# Side-chain changes in an antibody Fv directed at methionine–tRNA ligase

The target is methionine–tRNA ligase from Planctomycetota.

Target sequence: MSETTEVIQFEDFLKVKMRVGKVLEAHDHPNADKLIVLKVDLGNEQRQICAGLRGHYQADALVGRNIVVVTNLAPRMMRGQESNGMLLAASTADHTRVILLSPESDIPPGSPVS

Starting Fv, with VH and VL each numbered sequentially: VH: DVQLQESGPSLVKPSQTLSLTCSVTGDSVENMQWSWIRKFPGNRLEYMGYVTNWGTTRYNPSLKSRISITRDTSKNQYYLDLNSVTTEDTATYYCANLNGDYWGQGTLVTVSA VL: DIVLTQSPATLSVTPGNSVSLSCRASQSVEEELHWYQQKSHESPRLLIKFADELHSGIPSRFSGSGSGTDFTLSINSVETEDFGMYFCQQAYSVSKTFGGGTKLEIK

In silico complex, binder last:
């Protein structure tokens, strides 16, 4: 990967809205071998999110975890499952390790992230 | 074996609400995501909207103020309500699961005075 | 809305010949493009899902290709049972849309 990274202004960063979400339910995506389908509590609403965690996490082990969710992406479909938001994860360049980003301590679902 | 069947009126007067039922057999209505599609004279298909397995709805923007899709898990049915119909709503209406594996047979609804 | 443009509108073919039907999207839909057949007085029938995956029970003379904005449905050696309407549908957006259809008819 070769790309030039542009410097953004603080106002650009503020356009991205992030909240803590709590995973209520999780299951492997029926039609995509790298995705897990999550039901996520964001405090004032619940959403379905598809995330590339399969093979790195067991779906049932995600239930009850806090995650960081970008909440203002346009919803789309991923192989027949709606995805309304994006969770954040760190990964190695070769994608052999994918690790969720999460608050260090418990905090209410829907708490803003900045 | 999932099967879908539409039911409802074949004739509706302008300005009334078109109400259709899709009866689902072979699985619980809460286990899949369900949609309504219609086919106009002239073979144009329009996706009307869907309801998810937790009850969230998504509607075609051209219909958003007039359409409602709901479900009743105790009856294993889901529904279409289309308000304020005109003759331009004359079409064959289909229920289907979101992924298009299963379709009802379709029901022709004519909107006429 | 994502607009799908199908061409040609009508395709006349002699049984035994092969055909290709085009679907073009107004923006990328990745591989989230499906093909349906609809014969007179029947419900739509899913043929190809996710651009190139043959649906269960569909004859292997049907195939799909493409990604992004340009997609093709191919029918090798058209049979008389294949005549009818063919629609593409994008399932990338929550606001799903169909193309205008291609009528496949006997020449």
């Amino acid at each position: 990967m070769s790309e030039t990274t542009e410097v953004i202004q603080f106002e650009d960063f503020l356009k991205v809205k992030m909240r803590v979400g709590k995973v209520l339910e999780a299951h492997d995506h029926p039609n995509a071998d790298k995705l897990i389908v999550l039901k996520v509590d964001l405090g004032n609403e619940q959403r379905q999110i598809c995330a590339g965690l399969r093979g790195h996490y067991q779906a049932d082990a995600l239930v009850g975890r806090n995650i960081v969710v970008v909440t203002n992406l346009a919803p789309r479909m991923m192989r027949g499952q709606e995805s309304n938001g994006m969770l954040l994860a760190a990964s190695t360049a070769d994608h052999t390790r994918v690790i969720l980003l999460s608050p260090e301590s418990d905090i209410p679902p829907g708490s803003p992230v900045s | 074996d999932v099967q879908l069947q539409e039911s409802g009126p074949s004739l509706v007067k302008p300005s009334q609400t078109l109400s259709l039922t899709c009866s689902v057999t072979g699985d619980s209505v809460e286990n899949m995501q369900w949609s309504w599609i219609r086919k106009f004279p002239g073979n144009r298909l329009e996706y009307m909207g869907y309801v998810t397995n937790w009850g969230t709805t998504r509607y075609n923007p051209s219909l958003k103020s007039r359409i409602s899709i709901t479900r009743d898990t105790s009856k294993n049915q889901y529904y279409l309500d289309l308000n304020s119909v005109t003759t331009e709503d004359t079409a064959t209406y289909y229920c289907a699961n979101l992924n298009g594996d299963y379709w009802g047979q379709g029901t022709l609804v004519t909107v006429s005075a | 809305d994502i607009v799908l443009t199908q061409s040609p509108a009508t395709l006349s073919v002699t049984p035994g010949n092969s055909v290709s039907l085009s679907c073009r999207a107004s923006q990328s839909v990745e591989e989230e493009l499906h093909w349906y057949q609809q014969k007179s007085h029947e419900s739509p029938r899913l043929l190809i899902k996710f651009a190139d995956e043959l649906h269960s029970g569909i004859p292997s003379r049907f195939s799909g290709s493409g990604s992004g904005t340009d997609f093709t449905l191919s029918i090798n050696s058209v049979e008389t049972e294949d005549f009818g309407m063919y629609f593409c549908q994008q399932a990338y957006s929550v606001s799903k849309t169909f193309g205008g259809g291609t009528k496949l008819e006997i020449k």

None of these binders has been made or assayed; all structures and binding effects are predictions.

## The CDR3 loops and CDR-L1

The first candidate changes VH Leu98 to Tyr in CDR-H3, and the calculation strongly disfavors it relative to its parent, the starting design. Leu98 rests against target Met77, pairing two nonpolar side chains. The tyrosine variant has no reliable modelled position on the target, so its contacts are unknown. A plausible inference is that the longer, rigid ring fits poorly in the space leucine occupies.

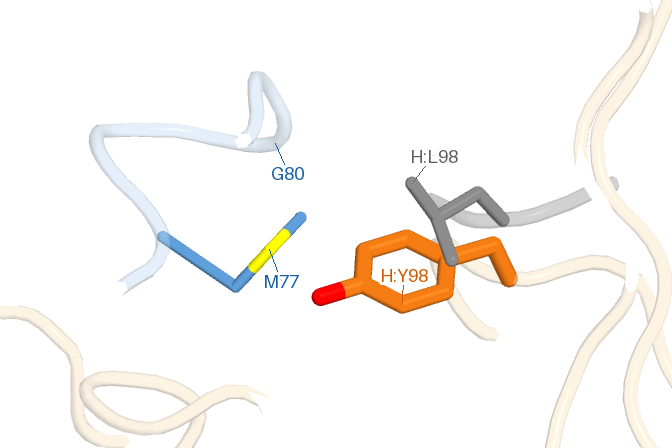
VH Leu98 to Tyr, with the old side chain in gray, the new one in orange, and target Met77 and Gly80 in blue. In every panel, a dashed line is a polar contact in that particular model; only those that persist from model to model count as bonds in the text.

Changing VL Tyr92 to Ile in CDR-L3 is disfavored. Tyr92 lies against target Arg76, and its backbone hydrogen-bonds to the backbone of target Met77. The candidate's binding geometry is uncertain. Isoleucine could in principle make the same backbone bond, so the likelier cost is the loss of a flat aromatic face, which is a good partner for arginine.

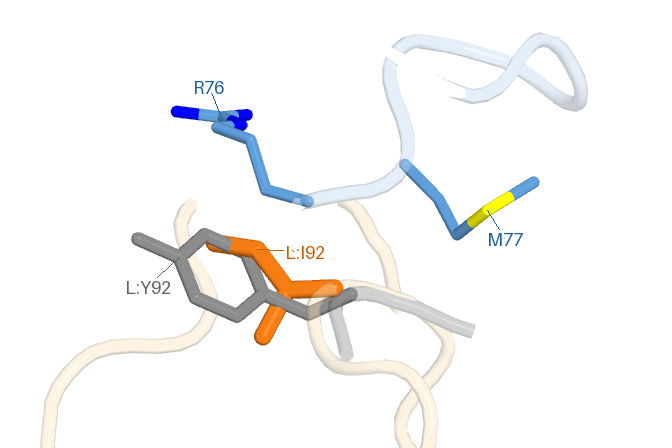
VL Tyr92 to Ile, shown with target Arg76 and Met77.

At the adjacent position, VL Ala91 to Thr is heavily disfavored. Ala91 only grazes target Met77, and the threonine variant cannot be placed with confidence. So slight a contact does not explain so large an effect, although the loop may lack room for a branched side chain.

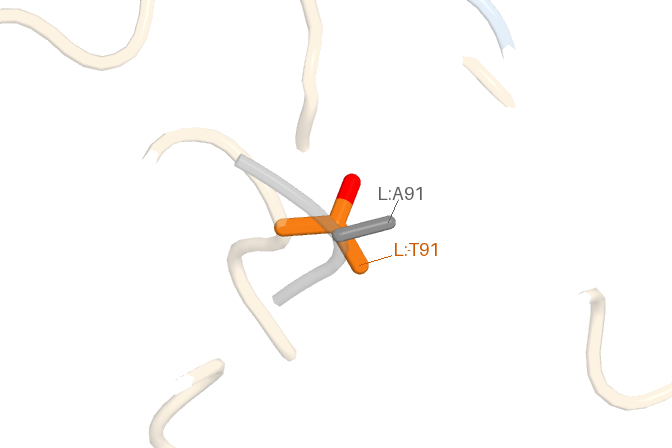
VL Ala91 to Thr, with no target residue near enough to be drawn.

The calculation strongly disfavors VL Glu32 to Met in CDR-L1. Glu32 forms a salt bridge with target Arg76, lies along target Met78 and Arg79, and hydrogen-bonds to the Arg79 backbone. No dependable complex emerges with methionine. It has similar reach but no charge and little hydrogen-bonding ability, which suggests that this basic patch calls for the carboxylate.

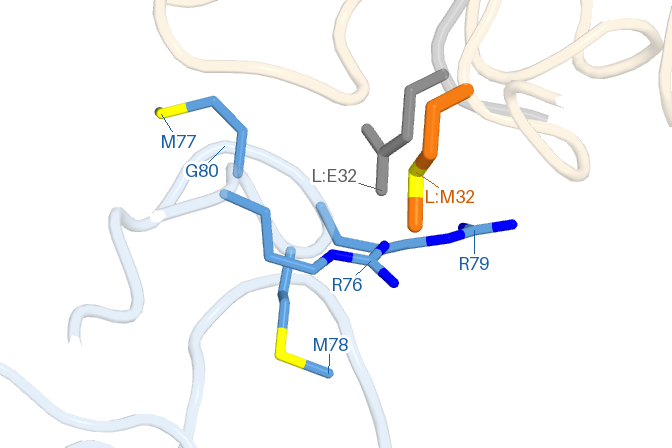
VL Glu32 to Met, beside the target segment from Arg76 through Gly80.

## The VH loops and accompanying VL positions

A candidate combining VH Asn53 to Gln, VH Asp101 to Asn and VL Leu33 to Phe comes out about level with the parent and is not kept. None of the original residues has a steady target contact. The longer Gln53, in CDR-H2, hydrogen-bonds to target Gln48 and Gln81, while the other two positions remain unengaged. Nearby, VH Trp54 gains contact with target Glu25 and a hydrogen bond to target Gln48. The new bonds may do little more than replace bonds to water, or the other changes may offset them.

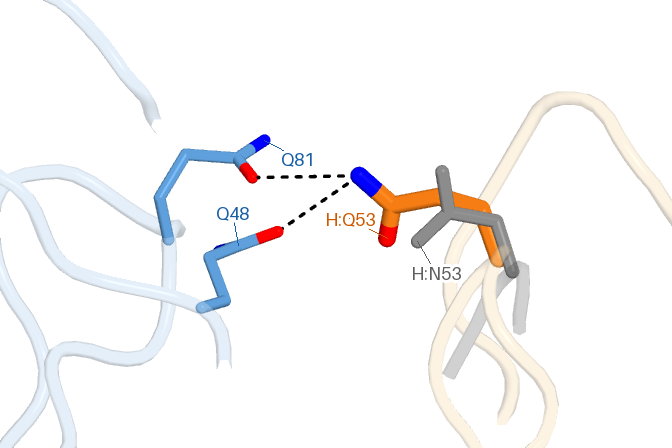
VH Asn53 to Gln, shown with target Gln48 and Gln81.

In CDR-H3, VH Asn99 to Arg is disfavored by the calculation. Asn99 makes only glancing contact with target Asn31 and Gly80, and the arginine variant's placement is unresolved. Added bulk, or a positive charge near the target's Arg79 loop, could be responsible.

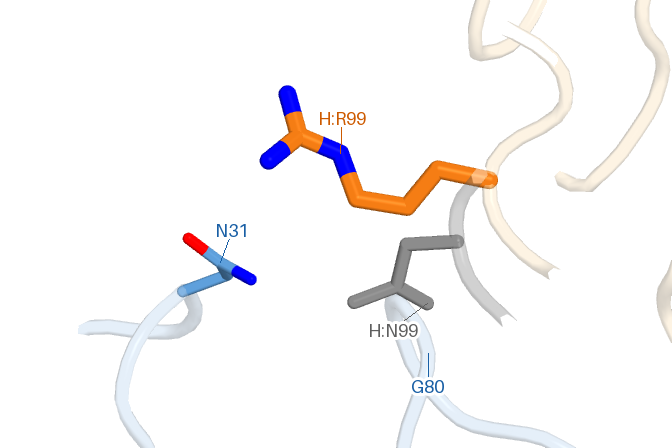
VH Asn99 to Arg, shown with target Asn31 and Gly80.

Together, VH Tyr50 to Val, VL Glu32 to Leu and VL Phe50 to Val are strongly disfavored. In the parent, VH Tyr50 hydrogen-bonds to target Glu82, VL Glu32 engages target Arg76 and Arg79, and VL Phe50 leans against Arg79. The candidate yields no trustworthy complex. Its aliphatic replacements give up a hydroxyl, a charge and aromatic surface at once, so the loss cannot be assigned to any one change.

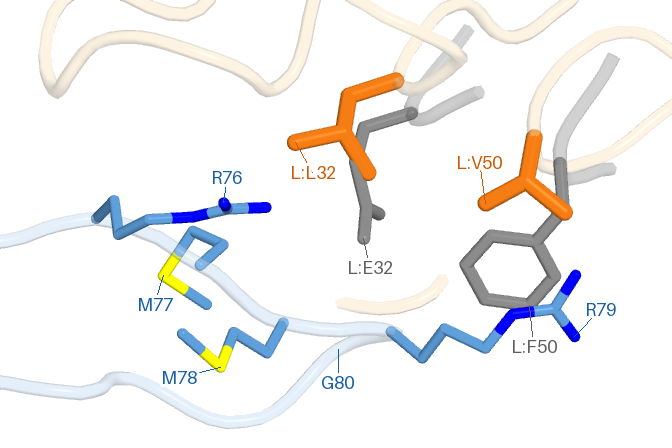
VL Glu32 to Leu and VL Phe50 to Val, overlaid on the parent's pose, with target Arg76 through Gly80.

Changing VH Leu98 to Arg is sharply disfavored. Leucine's nonpolar contact with target Met77 has no identifiable counterpart, because the candidate does not settle into a credible pose. Arginine and tyrosine are both larger and more polar than leucine, so the two results suggest a preference for a moderately sized hydrophobic group.

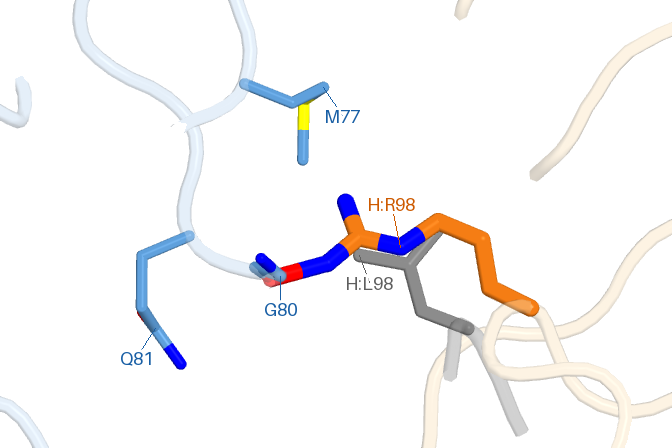
VH Leu98 to Arg, shown with target Met77, Gly80 and Gln81.

The next candidate carries VH Arg58 to Lys, VL Glu30 to Asp and VL Val94 to Ser, and is disfavored by a wide margin. Arg58 contacts target Pro75 and forms a salt bridge with target Glu82, while Glu30 pairs with target Arg76. Val94 nestles among target Pro75, Arg76, Met77 and Glu82. The new contacts cannot be modelled reliably. Lysine and aspartate keep the charges but shorten the reach, and serine removes nonpolar surface; any of these could contribute.

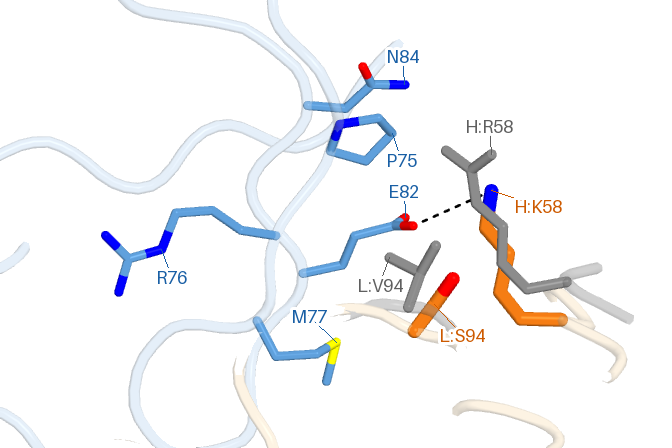
VH Arg58 to Lys and VL Val94 to Ser, with target Pro75, Arg76, Met77, Glu82 and Asn84.

## Around the target's Arg76–Gly80 segment

VL Ser93 to Glu, in CDR-L3, is neither favored nor disfavored, and the parent stays. Ser93 brushes target Met77, and the glutamate brushes both Met77 and Arg76 without forming a salt bridge. Simply placing an acid near an arginine appears to add little here.

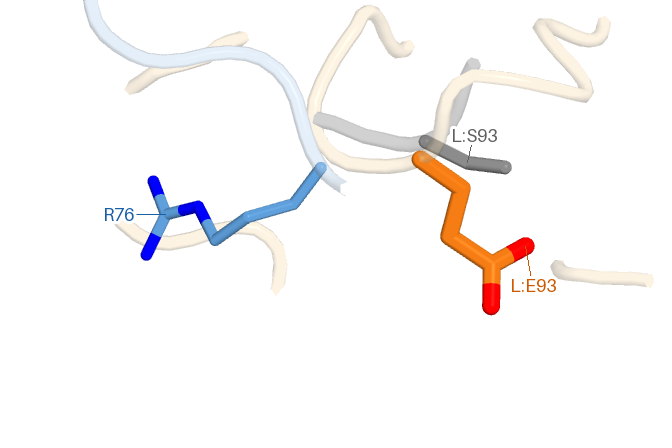
VL Ser93 to Glu, shown with target Arg76.

VL Phe50 to Trp, in CDR-L2, is favored by the calculation, and this candidate becomes the parent. Phenylalanine contacts target Arg79; tryptophan keeps that contact and extends to target Asn31. The gain probably comes from a broader ring that covers more of the target while still offering arginine an aromatic face.

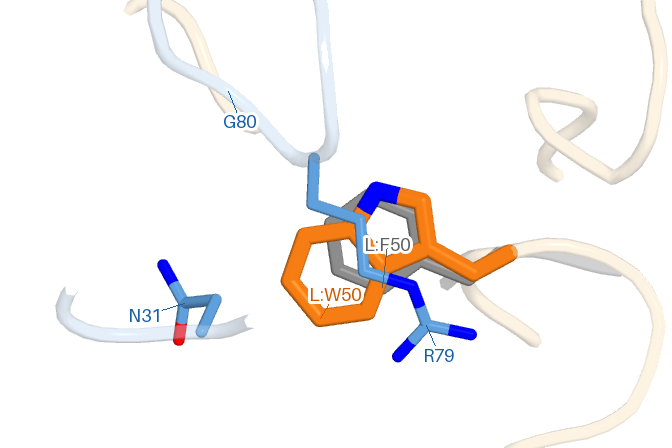
VL Phe50 to Trp, shown with target Asn31, Arg79 and Gly80.

On that parent, the combination of VH Tyr50 to Arg, VH Asn99 to Phe and VL Glu53 to Asn is disfavored. VH Arg50 replaces the hydrogen bond to target Glu82 with a salt bridge and contacts target Met77. VH Phe99 settles against target Arg79 and Gly80, where asparagine made only marginal contacts. VH Arg58 and Leu98 also gain packing with target Glu82 and Gly80, respectively.

However, VL Asn53 loses glutamate's salt bridge to target Arg79, VH Trp54 parts from target Lys39 and Gln48, and VH Arg58 leaves target Pro75. These losses may outweigh the gains, though the effects of the three changes cannot be separated.

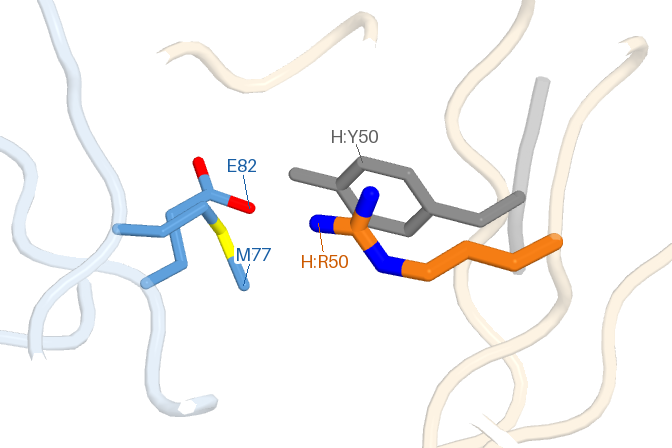
VH Tyr50 to Arg, shown with target Met77 and Glu82.

A candidate with VH Thr57 to Ile, VL Trp50 to Phe and VL Lys96 to Met is favored, and all three changes carry forward. VH position 57 has no steady target contact before or after. The return to VL Phe50 keeps target Arg79 but gives up Asn31, and the salt bridge from VL Glu31 to Arg79 also disappears. In CDR-L3, Met96 packs against target Met77, which lysine scarcely reached. VL Val94 gains contact with the same methionine relative to the parent, as does VH Leu98 with target Gly80.

With Phe50 restored, only VH Ile57 and VL Met96 distinguish this design from the start. A more nonpolar setting for target Met77 is a reasonable explanation for the gain, but neither change is tried alone.

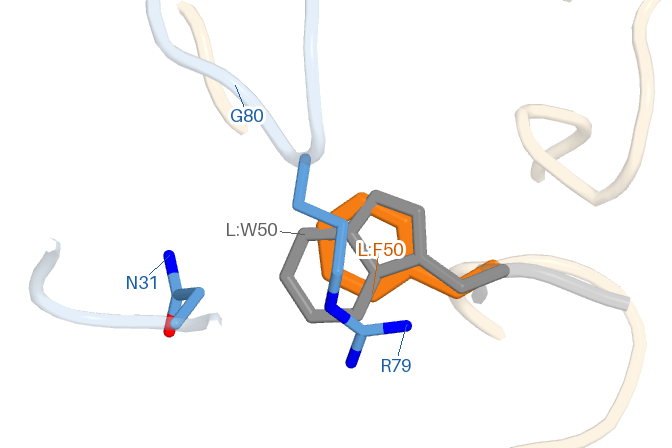
VL Trp50 to Phe, shown with target Asn31, Arg79 and Gly80.

Making VH Asn99 to Trp, VL Phe50 to Tyr and VL Tyr92 to Phe together is strongly disfavored. Trp99 turns asparagine's faint contacts into packing with target Pro30, Asn31 and Gly80, plus a hydrogen bond to the Gly80 backbone. VL Tyr50 stays against target Arg79 and adds a bond to its backbone, and Phe92 retains the contacts of Tyr92. Meanwhile, VH Leu98 loses its packing with target Gly80, and VL Glu32 its packing with Arg79. The bulky tryptophan may displace its neighbors, but the contacts do not clearly account for the size of the drop.

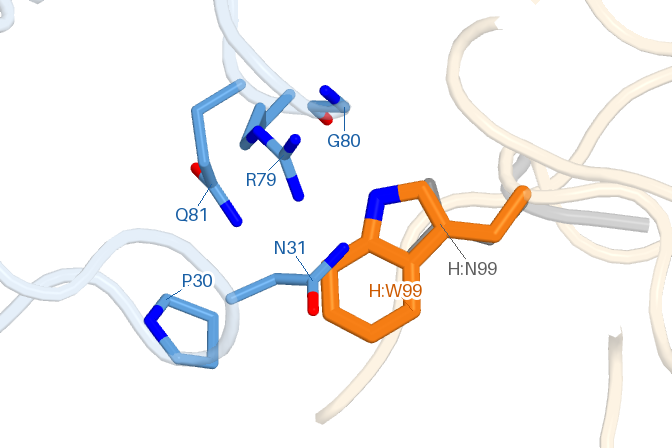
VH Asn99 to Trp, with target Pro30, Asn31, Arg79, Gly80 and Gln81.

## The CDR-H2 side of the interface

The calculation is essentially indifferent to VH Thr56 to Lys, which is not retained. Thr56 is at the limit of contact with target Glu82, and lysine finds no steady partner despite its complementary charge. The position seems to contribute little to the interface.

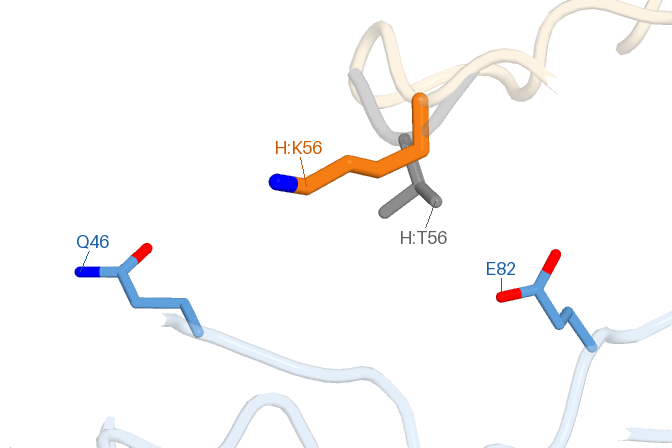
VH Thr56 to Lys, shown with target Gln46 and Glu82.

Changing VH Asn53 to Thr is favored and gives the next parent. In the preceding design, Asn53 skims target His27 and Gln81, whereas threonine has no steady target contact. The contacts therefore do not explain the gain. An effect on loop shape beside VH Trp54 is possible but speculative.

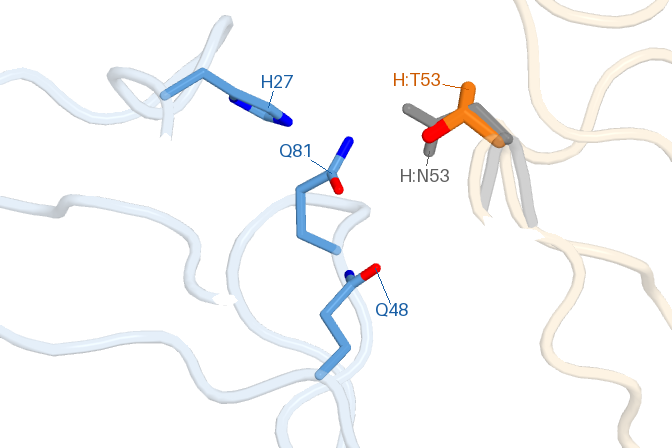
VH Asn53 to Thr, shown with target His27, Gln48 and Gln81.

The set of VH Thr56 to Ser, VH Leu98 to Asn and VL Phe50 to Trp is heavily disfavored. Ser56 loses a marginal contact with target Glu82, and VL Trp50 again reaches target Asn31 as well as Arg79. Where Leu98 lay against target Met77 and Gly80, asparagine only just reaches Met77. Packing is also lost between VH Tyr50 and target Met77, VH Trp54 and target His27, and VH Arg58 and target Glu82. Asn98 is the leading suspect, since VL Trp50 was favored earlier and VH position 56 tolerated lysine, but this candidate does not isolate it.

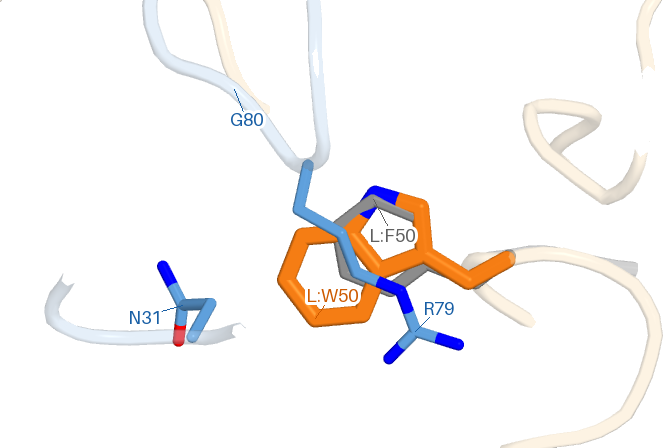
VL Phe50 to Trp, drawn with target Asn31, Arg79 and Gly80.

VH Tyr50 to Leu is strongly disfavored by the calculation. In this parent, Tyr50 both contacts target Met77 and hydrogen-bonds to target Glu82, and the shorter leucine does neither. VH Trp54 also loses contact with target Glu25, His27 and Val37. Tyrosine's ring and polar tip appear to suit this mixed site and may help hold CDR-H2 in place.

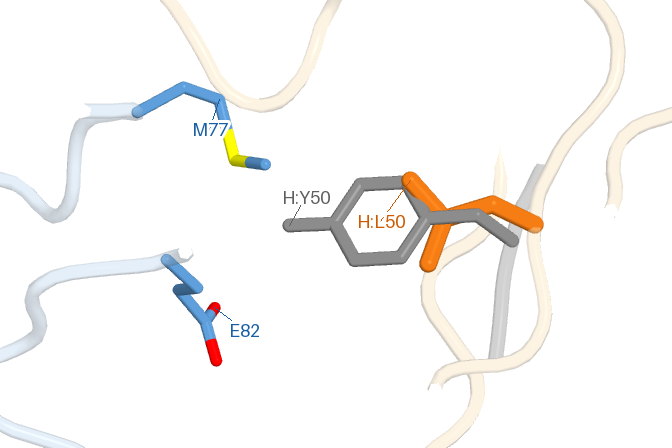
VH Tyr50 to Leu, shown with target Met77 and Glu82.

## The interface as a whole

The best design differs from the start by VH Asn53 to Thr, VH Thr57 to Ile and VL Lys96 to Met. The calculation strongly favors it over the starting Fv and models its interface with confidence.

Final sequence: VH: DVQLQESGPSLVKPSQTLSLTCSVTGDSVENMQWSWIRKFPGNRLEYMGYVTTWGTIRYNPSLKSRISITRDTSKNQYYLDLNSVTTEDTATYYCANLNGDYWGQGTLVTVSA VL: DIVLTQSPATLSVTPGNSVSLSCRASQSVEEELHWYQQKSHESPRLLIKFADELHSGIPSRFSGSGSGTDFTLSINSVETEDFGMYFCQQAYSVSMTFGGGTKLEIK

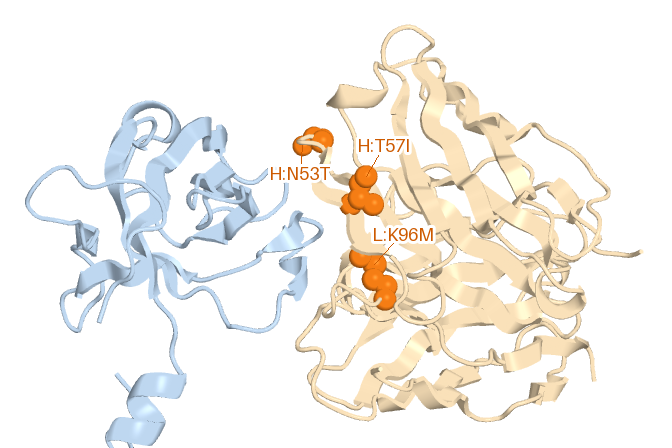
The final complex, with the target in pale blue, the binder in pale orange and side chains that differ from the start as orange spheres.

The predictions favor a binder that matches the mixed chemistry of the target stretch from Pro75 to Glu82. Target Met77 is best served by nonpolar neighbors: VH Leu98, VL Val94, VL Met96 and the ring of VH Tyr50. The flanking target arginines take acidic and aromatic partners, with VL Glu30, Glu32 and Tyr92 at Arg76, and VL Glu32, Glu53 and Phe50 (or Trp50) at Arg79. Target Glu82 pairs with the hydroxyl of VH Tyr50 and the charge of VH Arg58. VH Gln33, VL Glu32 and VL Tyr92 hydrogen-bond to the target backbone, and the broad ring of VH Trp54 covers the strands bearing target Glu25, His27, Val37 to Lys39 and Gln48.

The predictions argue against bulky or polar replacements for VH Leu98, a branched residue at VL Ala91, loss of the VL Glu32 carboxylate, and aliphatic substitutes for VH Tyr50 or VL Tyr92. Every candidate with a large side chain at VH position 99 is also disfavored, although only arginine is tried alone. Added contacts do not by themselves improve predicted binding, and the favored candidates all keep the hydrophobic partners of target Met77 and the acidic and aromatic side chains around them.